A nanobody against a bacterial universal stress protein

Target, a bacterial universal stress protein: MPVPMEIRTILVPVDGGPPSEAAVRYALSLAQEERTTLVFCHVQVPVPGYVLDEPLPTGMNVESPEALAWWSAHVLERAQARAAQLGLNARTCSVRANPVRGILDVARAQGVDLIIMGTHGRHGAARALLGSVTEEVLRRANVPVLILPPAAPPRSSGNVDAEDPGALA

Starting nanobody (VHH): EVQLQASGGGLVQAGGSLRLSCAASRSNFRLFPMGWYRQAPGKQRELVASITLLGTTYYPDSVKGRFAISRDNAENTVYLQMNSLKPEDTAVYYCNTFDDLGRQFWGQGTQVTVSS

Predicted structure:
């Protein structure tokens, strides 16, 4: 194990789906007030006929550039607001690019020390071990990449176990 | 339980204006978008406006340029300014938002009637 490195700037690509939510939660738990800056980024994919998953408002025309911009603002603003509630420094980046190129370009431009990602994007339920974006970012990044598994399902037990409400938020 | 209280509906002549408001009973809505939907008799509920936490808006073509959504995050309130109203805008208008578990919540509807 090398000596501890100082992590000052963390890139967290977000898309509003469950895998990126796990990455956001973990990043919020790692960040230190005054010492760490979080950079949340969303790569807008201009895809005709694209249908976005939750939490997009039902009935929004997902083919329009306005809907894509609205979605991007939504996911980034939510992440930034959660960081602000914890007193953390956060920036947002919204780019229109190929997802891999967008993530890597933001990482370089922001001088990040660490990338935190989920195993898959918002369409993830694929049988592959890693989504294609995550795999390619891992291969091409020049900084450490932390990859988070999907969040465990909620417990369905009737027991009165004490939960740690602050551990993940 | 989250509750949304919509108000401001009524009867108005074509070409007129109305301003709807909707206040949420809980402050944790600061992390979620808010929106307005409408449902005319015999028709499906449709989105008329949505606004993100920090003010990015979306409108379908049927109301773009005539309707304006805004929000006051300190009061957890969303507004819909409706201008140049047409009889086709007659519907029950509903506001909605999401809780921190991603569940949608709907307000009581307010009737908007536009006479020709």

Residues are numbered sequentially along each chain, not by an antibody scheme. All structures and binding outcomes here were predicted, with no measurements behind them.

The site covered a helical stretch of the target from Glu66 to Gln85 and the preceding loop around Met60. In the starting model, the binder's CDR2 gathered around target Trp70 and Glu77, CDR1 reached along the helix to Gln85, and framework residues met the loop. Each mutant was built on and compared with the baseline, the best design up to that point. All changes were in the binder.

1. Pro33Tyr, Leu54Lys and Tyr58Ile were made together. Pro33 had rested on target Trp70 and His74, and Leu54 had hydrogen-bonded through its backbone to target Glu77. Tyr58 had lain against target Met60, Glu66, Ala67 and Trp70 and bonded to the backbone of Asn61. With these changes, the complex was predicted to form far less readily. The model gave no reliable pose, so the damage could not be traced to any one change.

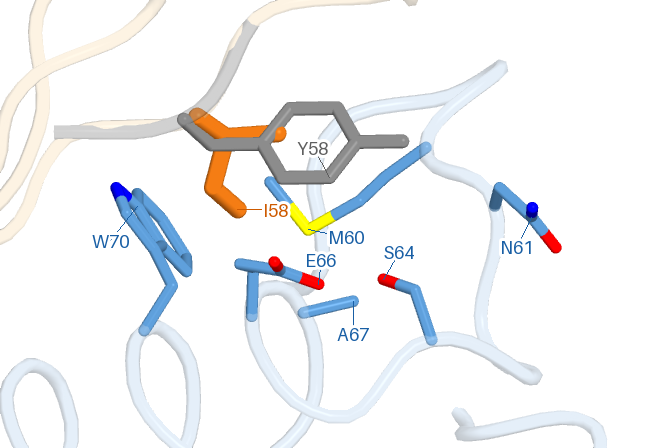
Tyr58Ile laid onto the earlier pose, with the old side chain gray, the new one orange, and target Met60, Asn61, Glu66, Ala67 and Trp70 blue. The close-ups each come from a single predicted structure, whose polar contacts are dashed; the text goes by what most predictions agree on, which may be fewer bonds.

2. Phe32Leu replaced a CDR1 ring that had leaned on target Arg78. When it was introduced, predicted binding improved, and the mutant became the baseline. Leu32 made no lasting contact with the target in this model, so the contacts did not explain the gain.

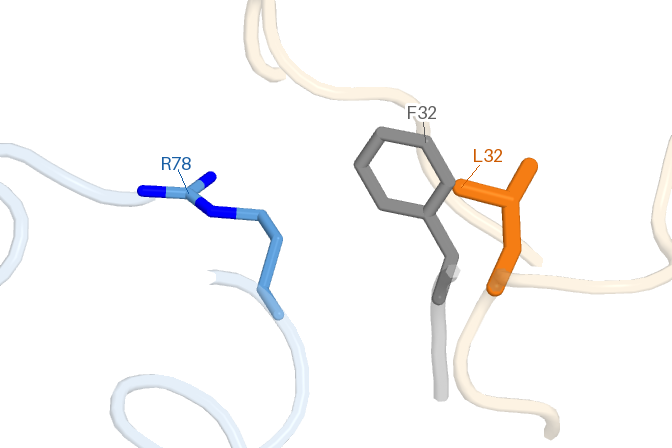
Phe32Leu beside target Arg78.

3. Asn28Val, Thr57Trp and Phe105Asn altered one residue in each CDR. Thr57 had grazed target Trp70, and the other two had made no consistent contact. The set amounted to a large downgrade in predicted binding, with no dependable pose. The bulky tryptophan or the loss of Phe105 may have disturbed the binder's own loops, but neither was tested alone.

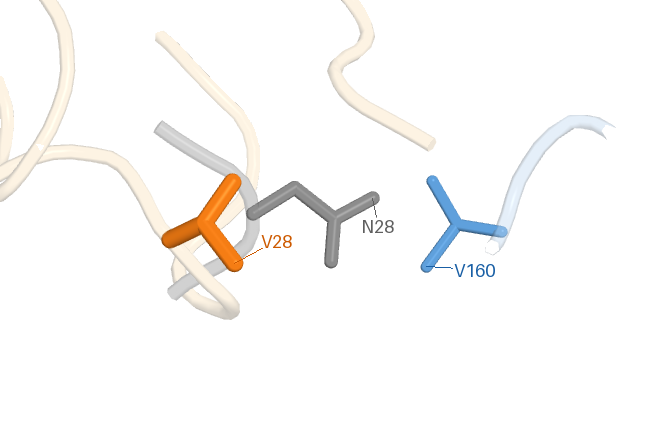
Asn28Val laid onto the earlier pose, with target Val160.

4. Ile51Asp changed a CDR2 residue that had only brushed target Trp70. With aspartate there, the complex was expected to form far less readily, and the binder could not be placed with confidence. This isoleucine usually points into a nanobody's core, so a buried charge probably unsettled the support for CDR2.

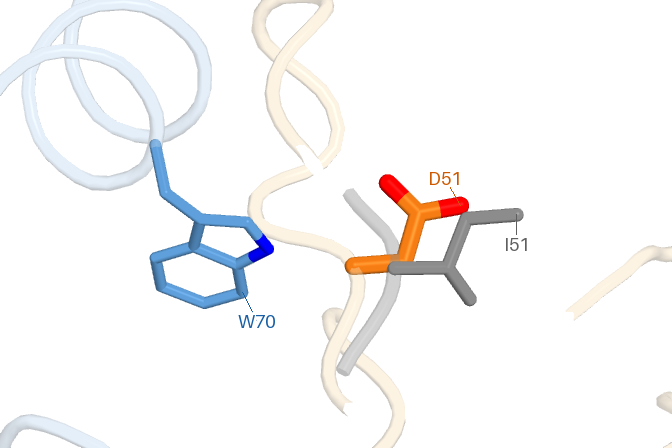
Ile51Asp laid onto the earlier pose, near target Trp70.

5. Thr52Gly removed a side chain that had touched target Trp70 and His74 and hydrogen-bonded to Glu77. When it entered the baseline, modelled binding was greatly weakened, and no trustworthy pose emerged. Glycine has neither threonine's hydroxyl nor its methyl, and it loosens the backbone, so lost contacts and a floppier CDR2 were both plausible causes.

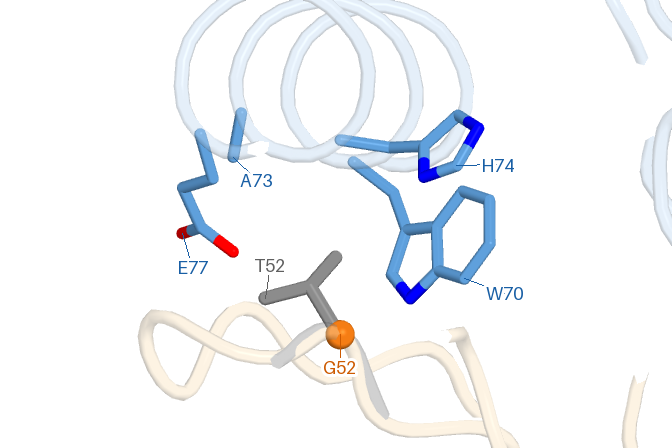
Thr52Gly laid onto the earlier pose, with target Trp70, Ala73, His74 and Glu77.

6. Thr56Val was paired with Phe98Glu. Thr56 had sat against target Trp70 and Ala73, with a backbone hydrogen bond to Trp70, while Phe98 in CDR3 had scarcely reached target Pro55. The pair counted as an upgrade to predicted binding and was carried forward. Val56 kept the packing without the backbone bond, and Glu98 formed a salt bridge with target Arg78. The pose shifted, so that binder Ser50 gained a hydrogen bond to target Trp70 and binder Tyr37 left target Thr58. Both the charge pairing and a greasier side chain on a nonpolar patch may have helped.

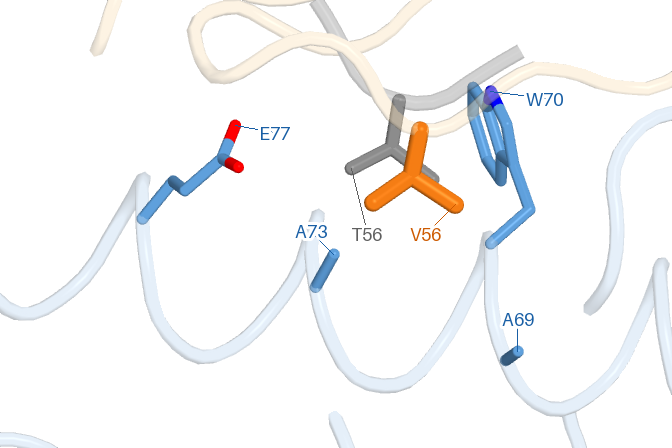
Thr56Val with target Ala69, Trp70, Ala73 and Glu77.

7. Tyr58Asn replaced the ring that had spanned target Met60, Glu66, Ala67 and Trp70 and bonded to the Asn61 backbone. After this single change, the complex was predicted to assemble much less readily, and no convincing pose was found. Asparagine was probably too short and polar to fill the space between the target's loop and helix.

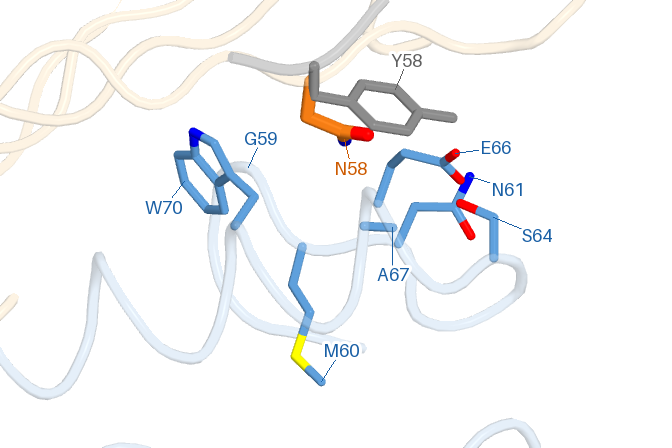
Tyr58Asn with target Met60, Asn61, Glu66, Ala67 and Trp70.

8. Pro33Glu, Ser50Val and Leu54Phe came together. Pro33 had contacted target Trp70 and His74, Ser50 had hydrogen-bonded to that tryptophan, and Leu54 had held target Glu77. When they were introduced, computed binding weakened sharply. Glu33 stayed on Trp70 and bonded to His74, Val50 touched Trp70 without a hydrogen bond, and Phe54 kept the leucine's contacts. Since most contacts survived, the cost may have lain in losing proline's rigidity or serine's hydroxyl.

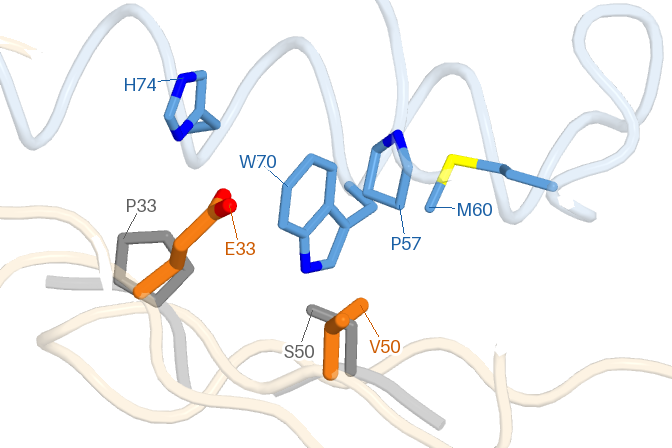
Pro33Glu and Ser50Val with target Pro57, Met60, Trp70 and His74.

9. Thr57Pro, Glu98Arg and Asp100Phe were combined. Thr57 had skimmed target Trp70, Glu98 had paired with target Arg78, and Asp100 had lightly touched the helix from Arg78 to Gln85. The mutant was best read as a downgrade to predicted binding. In a shifted pose, Arg98 bonded to the backbone of target Pro55, while Phe100 lay on target Ala81 and Gln85 and bonded through its backbone to Arg78. These contacts apparently did not repay the lost salt bridge, although the new proline may also have cost something.

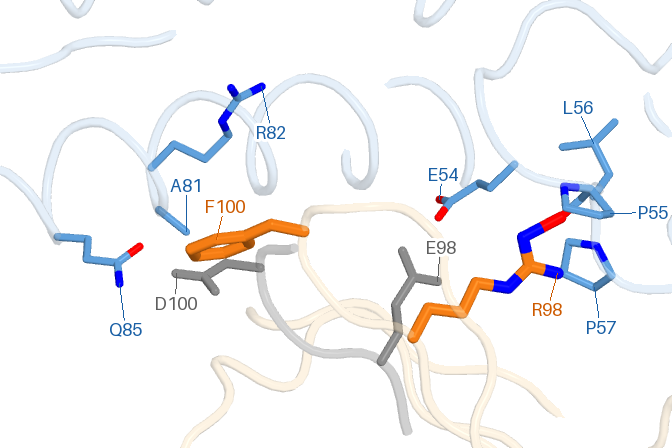
Glu98Arg and Asp100Phe with target Pro55, Ala81, Arg82 and Gln85.

10. Arg30Ile and Leu31Ile changed neighbours in CDR1. Arg30 had just reached target Ala81. Leu31, which began on target Ala81 and Gln85, had no stable contact by this stage. With both changes, the complex was expected to form about as readily as before, and the baseline was kept. Ile30 settled onto Ala81 and Gln85 while Ile31 stayed clear, so the added packing brought no evident net benefit.

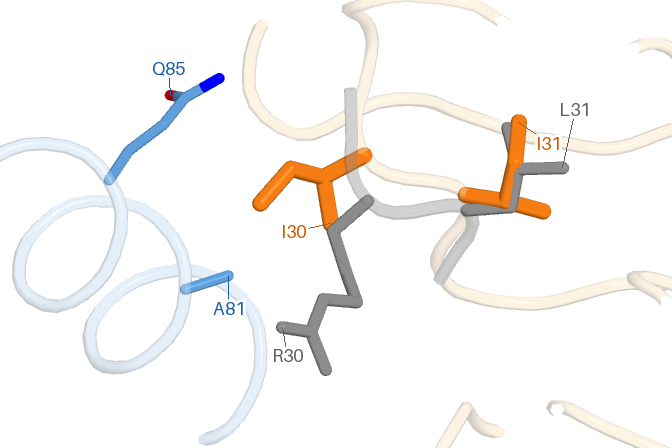
Arg30Ile and Leu31Ile with target Ala81 and Gln85.

11. Leu32Lys was made with Thr57Ile. In the current baseline, Leu32 had come to rest on target Arg78, and Thr57 lay at the edge of target Trp70. When the pair was introduced, predicted binding fell steeply. Lys32 lost the contact, and Ile57 remained marginal. Binder Pro33 also came off Trp70, although binder Val56 and Asp100 gained hydrogen bonds to target Trp70 and Gln85, respectively. Repulsion between the lysine and Arg78 was a likely contributor.

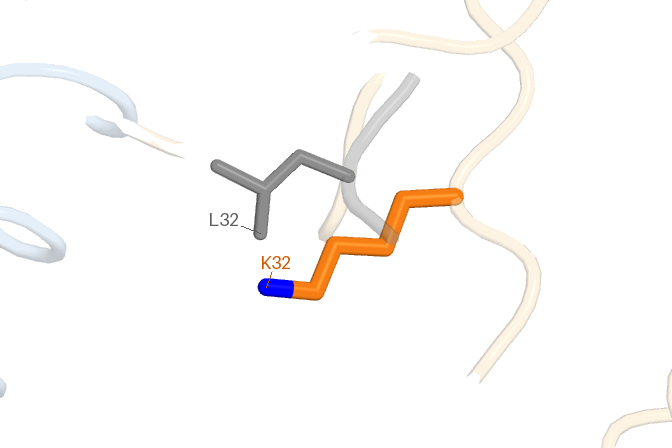
Leu32Lys, with the old binder laid onto the new pose and no target residue near enough to draw.

12. Pro33Glu and Ser50Ala altered the proline on target Trp70 and His74 and the serine bonded to Trp70. Together they were a large downgrade to modelled binding. Both new residues kept the packing, and binder Val56 regained its backbone bond to Trp70, but Ala50 could not supply the serine's hydrogen bond. As in mutant 8, either that loss or a charge in place of proline could have been responsible.

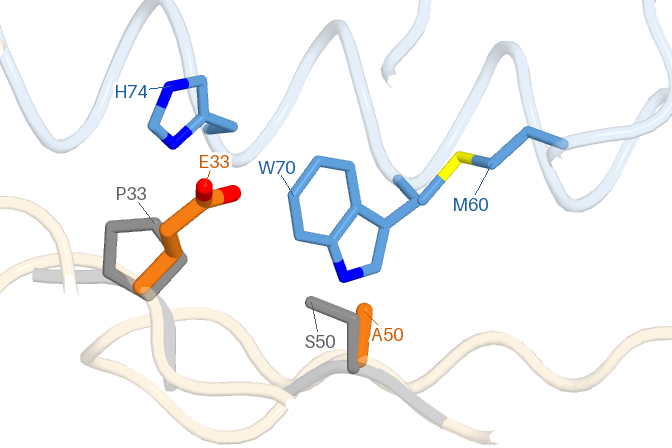
Pro33Glu and Ser50Ala, with the old binder laid onto the new pose, beside target Met60, Trp70 and His74.

13. Thr57Pro, Tyr58Trp and Glu98Phe changed the threonine bordering target Trp70, the tyrosine between the target's loop and helix, and the partner of target Arg78. With all three, the complex was predicted to form less readily. Trp58 kept the tyrosine's packing but not its bond to target Asn61, and Phe98 lay on target Pro55. The pose moved, restoring the bond from binder Tyr37 to target Thr58 and breaking that from binder Ser50 to Trp70. The lost polar interactions, including the salt bridge, probably outweighed the gains.

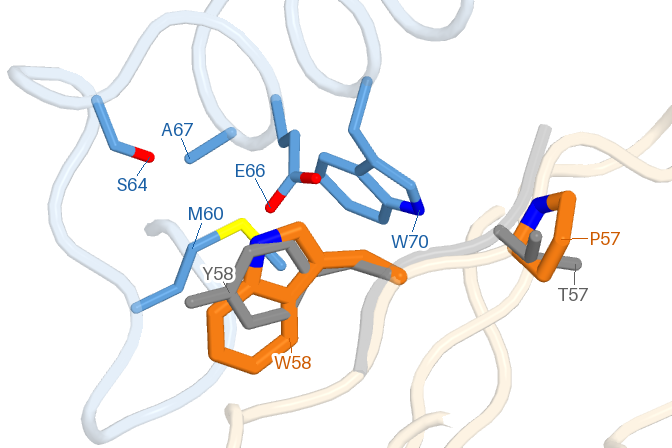
Tyr58Trp and Thr57Pro, with the old binder laid onto the new pose, beside target Met60, Glu66, Ala67 and Trp70.

14. Pro33Glu and Tyr58Leu replaced two residues that had flanked target Trp70, the tyrosine also bonding to target Asn61. When they were introduced, computed binding weakened. The pose shifted, Glu33 hydrogen-bonded to target His74, and Leu58 kept the tyrosine's packing partners and added target Thr58, but lost the Asn61 bond. Leucine seemed a partial substitute for the ring, although its effect could not be separated from that of Glu33.

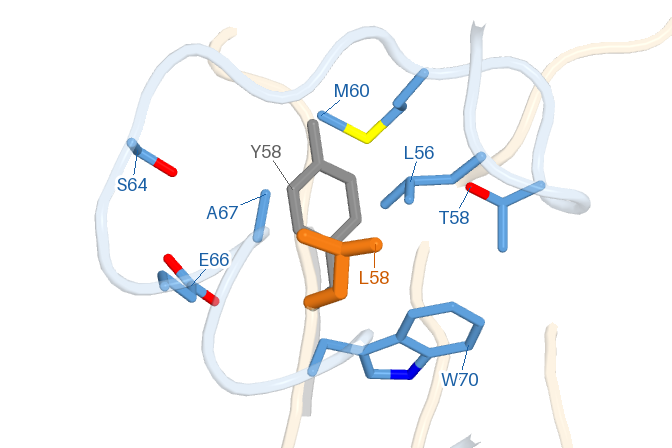
Tyr58Leu with target Thr58, Met60, Glu66, Ala67 and Trp70.

15. Arg30Ile, Leu54Asn and Asp100Glu were made together. Arg30 and Asp100 had only glanced off the helix around target Ala81, while Leu54 had packed against target Glu77 and bonded to it through the backbone. The set was an upgrade to predicted binding and became the baseline. Ile30 covered target Ala81 and Gln85, and Asn54 added a side-chain hydrogen bond to Glu77, which binder Leu32 now also touched. Glu100 lay against target Arg82 and Gln85 and bonded to the latter. Arg30Ile had been part of a neutral pair in mutant 10, which hinted, without proof, that the new amide or the longer acid mattered more.

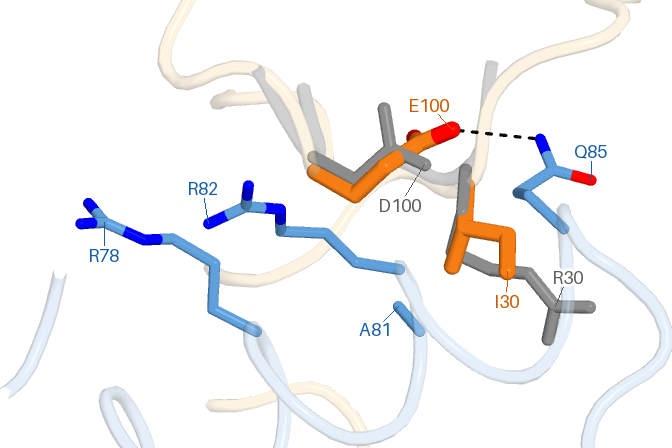
Asp100Glu and Arg30Ile with target Arg78, Ala81, Arg82 and Gln85.

Mutant 15 was the best design overall, with a confidently modelled interface and far better predicted binding than the start. It carried Arg30Ile, Phe32Leu, Leu54Asn, Thr56Val, Phe98Glu and Asp100Glu.

Final sequence: EVQLQASGGGLVQAGGSLRLSCAASRSNFILLPMGWYRQAPGKQRELVASITLNGVTYYPDSVKGRFAISRDNAENTVYLQMNSLKPEDTAVYYCNTEDELGRQFWGQGTQVTVSS

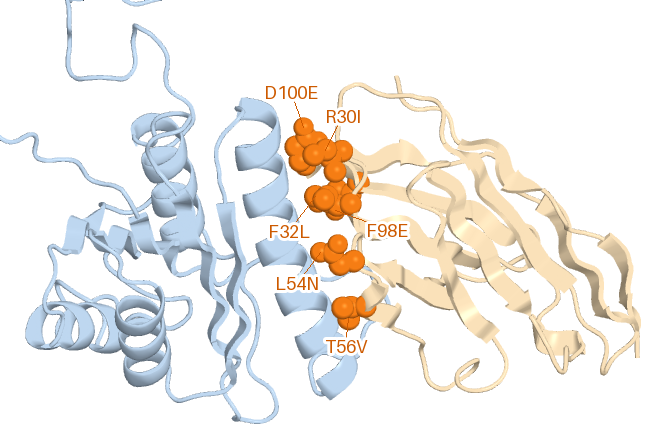
The whole final complex, with the target pale blue, the binder pale orange, and side chains that differ from the start as orange spheres.

The predictions favored a binder that enclosed target Trp70 with compact side chains (Pro33, Ser50, Thr52 and Val56) and bridged the target's loop and helix with Tyr58. Single changes supported Thr52 and Tyr58 directly, whereas the case for the others rested on combined changes. Further along the helix, the favored design offered target Glu77 hydrogen bonds from Thr52, Asn54 and the CDR2 backbone. It met target Arg78, Arg82 and Gln85 with glutamates at binder positions 98 and 100, and placed aliphatic side chains at 30 and 32.

The predictions disfavored cutting back binder Thr52 or Tyr58 and putting a charge in place of Ile51. Mutants that replaced binder Pro33 or Thr57, removed the Ser50 hydroxyl, or put a positive charge at 32 or 98 near target Arg78 also fared worse, though always alongside other changes.